User: The target is the preprotein translocase subunit SecB from the Chryseobacterium group.

Target sequence: MKKIDVNKFDADKLHFLSFKTIEENVSVPEFFNENLINEFDTTNKVDIAFNIEQKLIRAQFDIEVATISANEKEAKTNLKFVFIFKCDNMEELAKAQQKDAAEIDANLGFAVSAISHSTARGILLVKLSDNVFSDFILPIVKPKLPE

Starting nanobody, numbered sequentially: DVQLVESGGGLVQAGGSLRLSCAASGFDSLYDALYWGRQAPGKGREWVSGIDLFSGKTAYASSVKGRFTISRDNAKNTLYLQMNNLKPEDTALYYCVKALIFDDDDSYEFSDKDYWGQGTQVTVSS

All structures and outcomes here come from computational predictions, not measurements.

What does D52->N/L100->Q do to the nanobody?

Reply: It is predicted to destabilize the complex greatly. D52 in CDR2 forms a salt bridge with target R58, while neutral N52 finds no lasting partner. Q100 in CDR3 gains a hydrogen bond to the backbone of target I22, but nanobody D103 now sits near the like-charged target D47. The lost salt bridge is a likely cause.

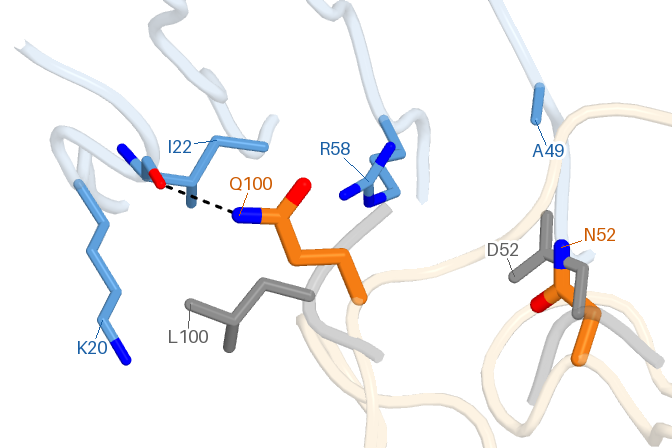
D52->N/L100->Q near target I22 and R58, with old side chains gray, new ones orange and target residues blue. These views use one predicted model apiece and draw its polar contacts as dashes; a bond that most other predictions lack is treated as absent in the text.

User: What about F54->V/I101->F?

Reply: Predicted binding is sharply reduced. In the reference, F54 in CDR2 lies against target A49, F50, N51, L56, I57 and R58, and I101 in CDR3 against target I22 and K80. The mutant cannot be placed reliably, so neither mutation can be singled out.

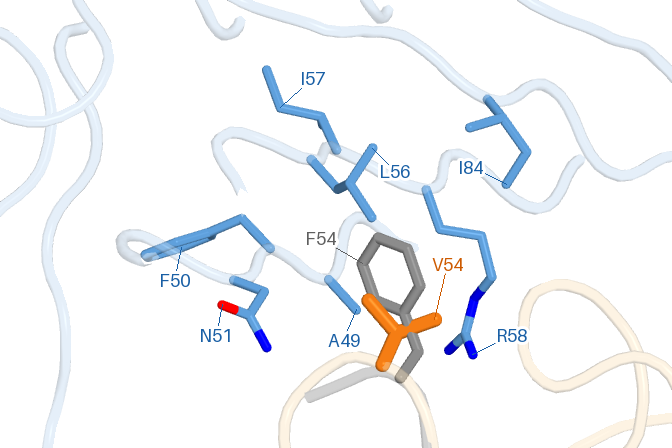
F54->V beside target A49, F50, L56 and R58.

User: And L30->R/L100->Q?

Reply: This pair is predicted to be harmless. Position 30 in CDR1 only grazes the target as either leucine or arginine, and Q100 rests against target I22. Since Q100 is tolerated here, D52->N probably explains the first mutant's loss.

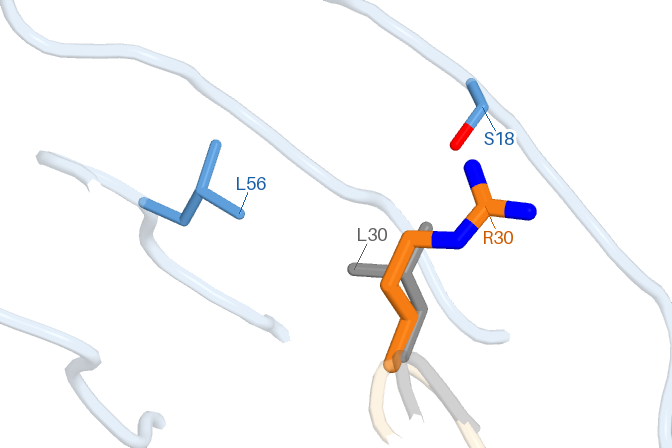
L30->R near target S18 and L56.

User: How does L30->T/I101->S fare?

Reply: Predicted binding is essentially unchanged. T30 settles against target I84, while S101 only brushes target I22, Q60 and K80. The isoleucine's packing seems dispensable, unless T30 compensates.

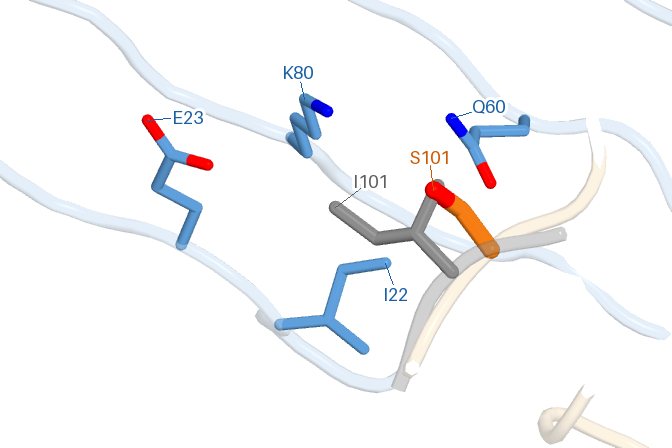
I101->S near target I22, Q60 and K80.

User: What happens with Y31->L/F54->Y?

Reply: The mutant is predicted to destabilize the complex severely, and its pose is uncertain. Y31 in CDR1 normally hydrogen-bonds to target S18 and covers target K20, V82 and I84. Leucine cannot make that bond, and Y54 brings a hydroxyl into a largely nonpolar site. Either could be responsible.

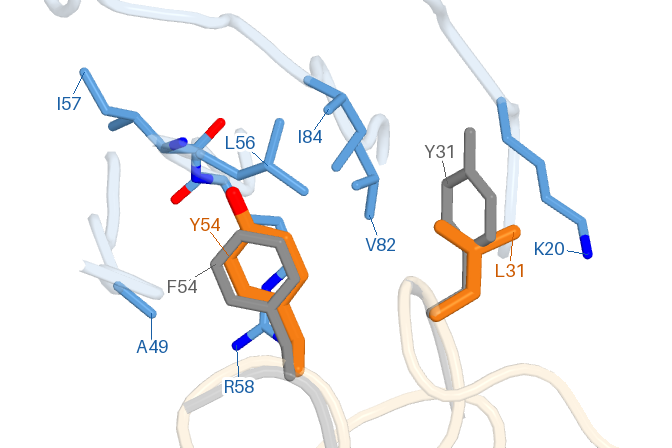
Y31->L/F54->Y laid onto the reference pose, near target K20, L56, V82 and I84.

User: And F54->Y/K57->S?

Reply: This is predicted to be very harmful, again with no dependable pose. Nanobody K57 only skims target D100, so suspicion falls on the extra hydroxyl at the closely packed position 54.

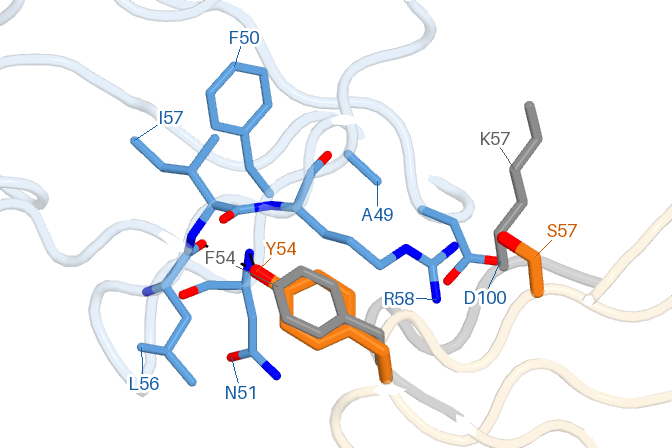
F54->Y/K57->S with target A49, L56, R58 and D100.

User: What does I101->G/D103->Y do?

Reply: Predicted binding is improved, and this mutant becomes the reference. D103 has no stable partner, whereas Y103 lies against target Q60 and K80 and hydrogen-bonds to both. G101 keeps only light contact, and nanobody L100 now packs against target I22. The tyrosine plausibly drives the gain, though glycine may help the loop adjust.

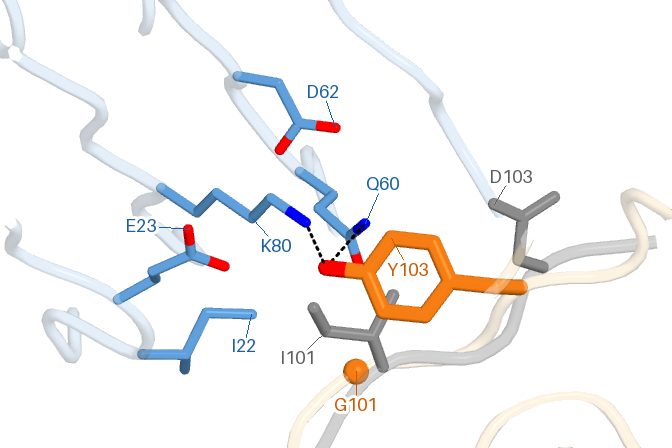
I101->G/D103->Y near target I22, Q60 and K80.

User: What about L30->W/S55->L?

Reply: Predicted binding is greatly reduced. Both residues go from glancing contact to packing, W30 against target L17, S18, L56 and I84, and L55 against target A49. However, F54 loses target F50 and Y103 loses target Q60. The added bulk may shift the nanobody off more valuable contacts.

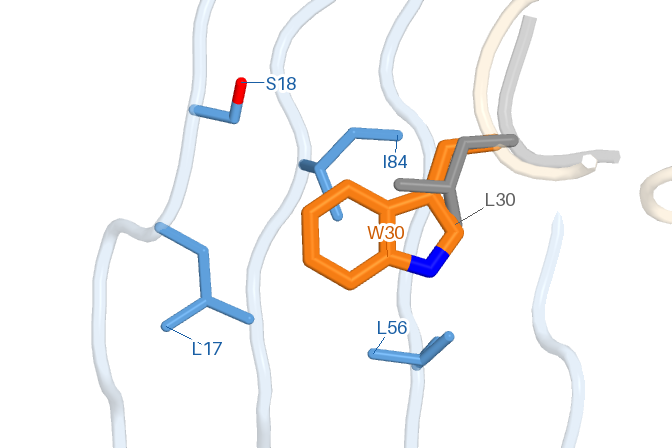
L30->W with target L17, S18, L56 and I84.

User: How does F54->Y/S55->K compare?

Reply: It is predicted to destabilize the complex strongly, leaving no credible pose. S55 only brushes target F50, and lysine might crowd that spot. Still, Y54 has now fared badly with different partners, making it the likelier cause.

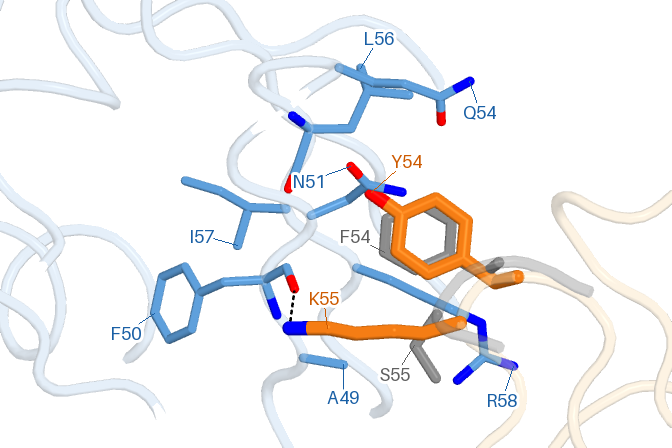
F54->Y/S55->K near target A49, F50, N51 and R58.

User: And L30->F/F54->V?

Reply: The pair is predicted to be very harmful, and the mutant's placement is unresolved. Valine probably cannot span the surface that F54 covers, although a ring at the lightly engaged position 30 could also interfere.

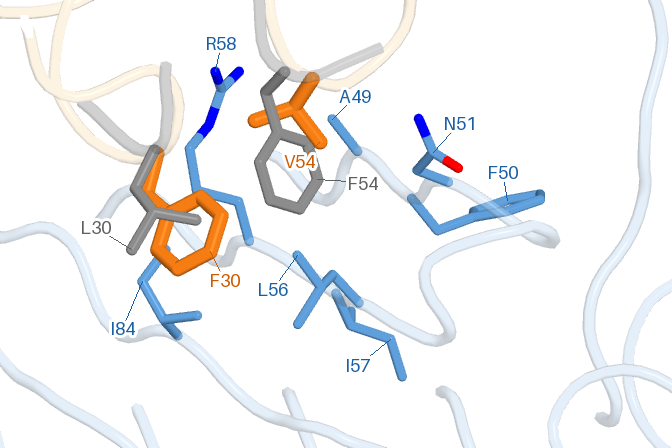
L30->F/F54->V near target A49, L56, R58 and I84.

User: What happens with L100->S/Y108->F?

Reply: This mutant is predicted to stabilize the complex and becomes the reference, keeping G101 and Y103. S100 touches target I22 as leucine does, and CDR3 position 108 has no steady contact either way. Y103, however, now packs against target D62 and hydrogen-bonds to it. The loop may sit differently, but the contacts do not reveal which mutation is responsible.

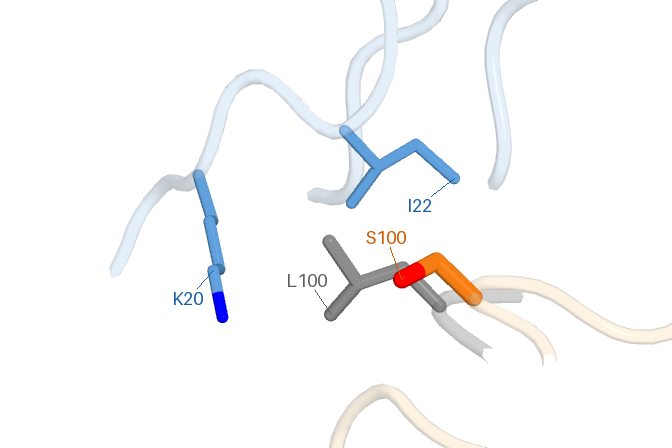
L100->S beside target K20 and I22.

User: What about F102->L/Y103->F?

Reply: Predicted binding is reduced by a wide margin. Nanobody F102 makes a backbone hydrogen bond to target Q60, whereas L102 packs against target I22, R58, Q60 and V82. F103 loses the tyrosine's hold on target Q60, D62 and K80. The hydroxyl may be what positions that ring, though L102 could also disturb the loop.

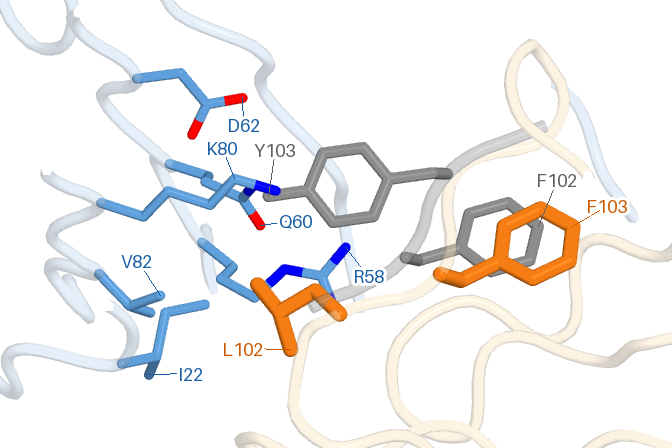
F102->L/Y103->F with target I22, Q60, D62 and K80.

User: And F102->Y/K113->T?

Reply: This is predicted to be harmful. Y102 keeps the backbone bond to target Q60, and T113 in CDR3 gives up only the lysine's faint contact with target E24 and N25. Losing a positive charge near E24 might matter, but the contacts offer no clear explanation.

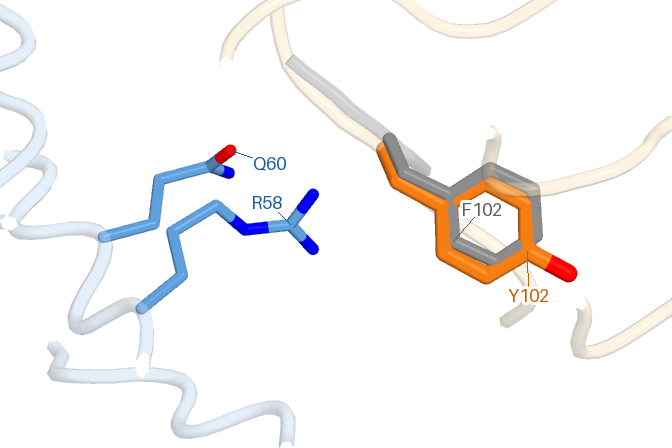
F102->Y near target R58 and Q60.

User: How does Y103->K/K113->Y fare?

Reply: It is predicted to destabilize the complex. Y113 gains packing with target E23 and hydrogen bonds to target N25 and the E24 backbone. But K103 abandons the tyrosine's contacts and sits near target K45, another positive charge, while F102 loses its bond to target Q60. Those losses appear to outweigh the gains.

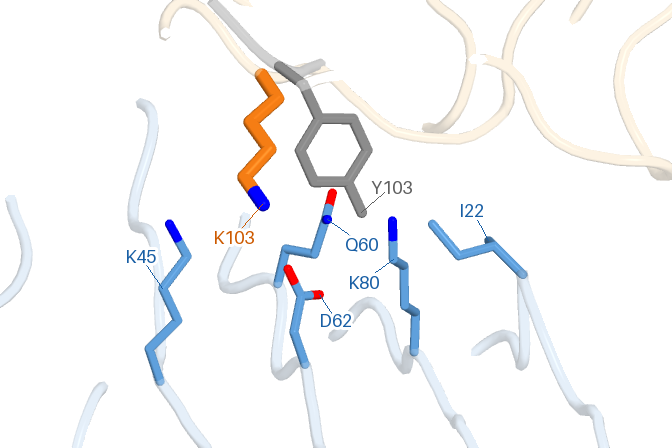
Y103->K with target K45, Q60, D62 and K80.

User: What does F54->L/S100->D do?

Reply: Predicted binding is reduced. L54 keeps the backbone bond to target N51 and packs against N51, L56 and R58, but no longer reaches target A49, F50 or I57. D100 still touches target I22, while Y103 loses its hydrogen bond to target D62. Leucine seems only a partial substitute for the ring, though either mutation may contribute.

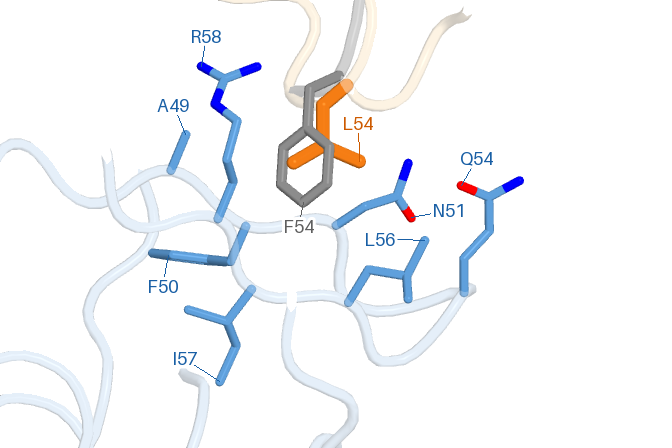
F54->L near target A49, F50, N51, L56 and R58.

User: And F54->W/Y103->N?

Reply: The mutant is predicted to be highly harmful and has no trustworthy pose. Tryptophan may be too large for the F54 site, and asparagine too short to replace Y103 across target Q60, D62 and K80. Their effects cannot be separated.

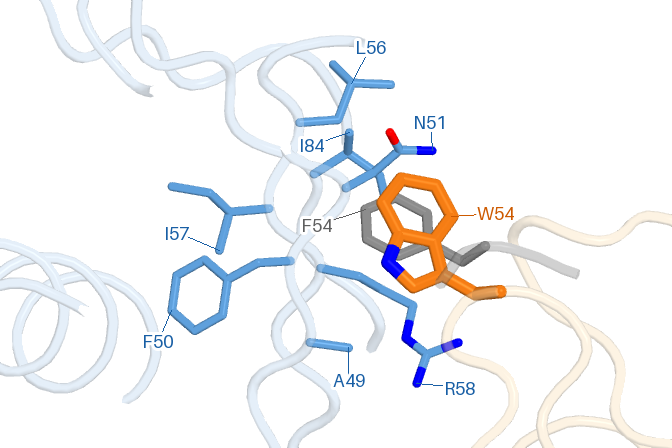
F54->W near target A49, F50, L56 and R58.

User: Which design is best overall, and what does this target want?

Reply: The best carries L100->S/I101->G/D103->Y/Y108->F. Its predicted binding is greatly improved over the start, with moderate confidence in the modelled interface.

Final sequence: DVQLVESGGGLVQAGGSLRLSCAASGFDSLYDALYWGRQAPGKGREWVSGIDLFSGKTAYASSVKGRFTISRDNAKNTLYLQMNNLKPEDTALYYCVKASGFYDDDSFEFSDKDYWGQGTQVTVSS

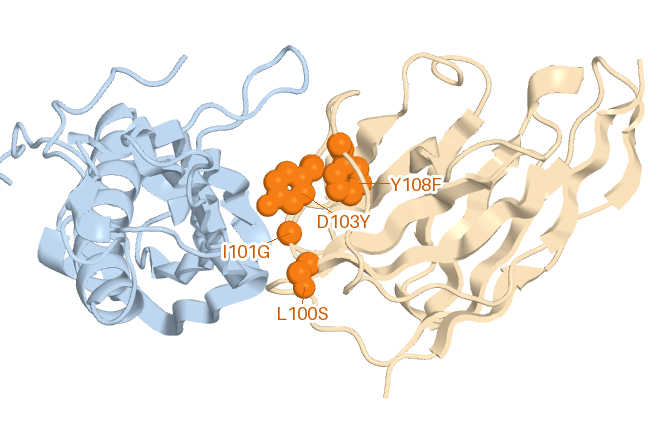
The final complex, with the target pale blue, the nanobody pale orange and mutated side chains as orange spheres.

The predictions favor phenylalanine at nanobody position 54, filling the surface formed by target A49 to N51 and L56 to R58, with acidic D52 pairing with target R58. They favor tyrosines that both pack and hydrogen-bond: Y31 at target S18, K20, V82 and I84, and Y103 at target Q60, D62 and K80. F102 adds a backbone bond to target Q60, and small residues suffice at positions 100 and 101, near target I22.

The predictions argue against replacing F54 with a smaller, larger or more polar residue, neutralizing D52, replacing Y103, or adding bulk at 30 and 55 together. Because the mutations come in pairs, these preferences for individual positions remain inferences.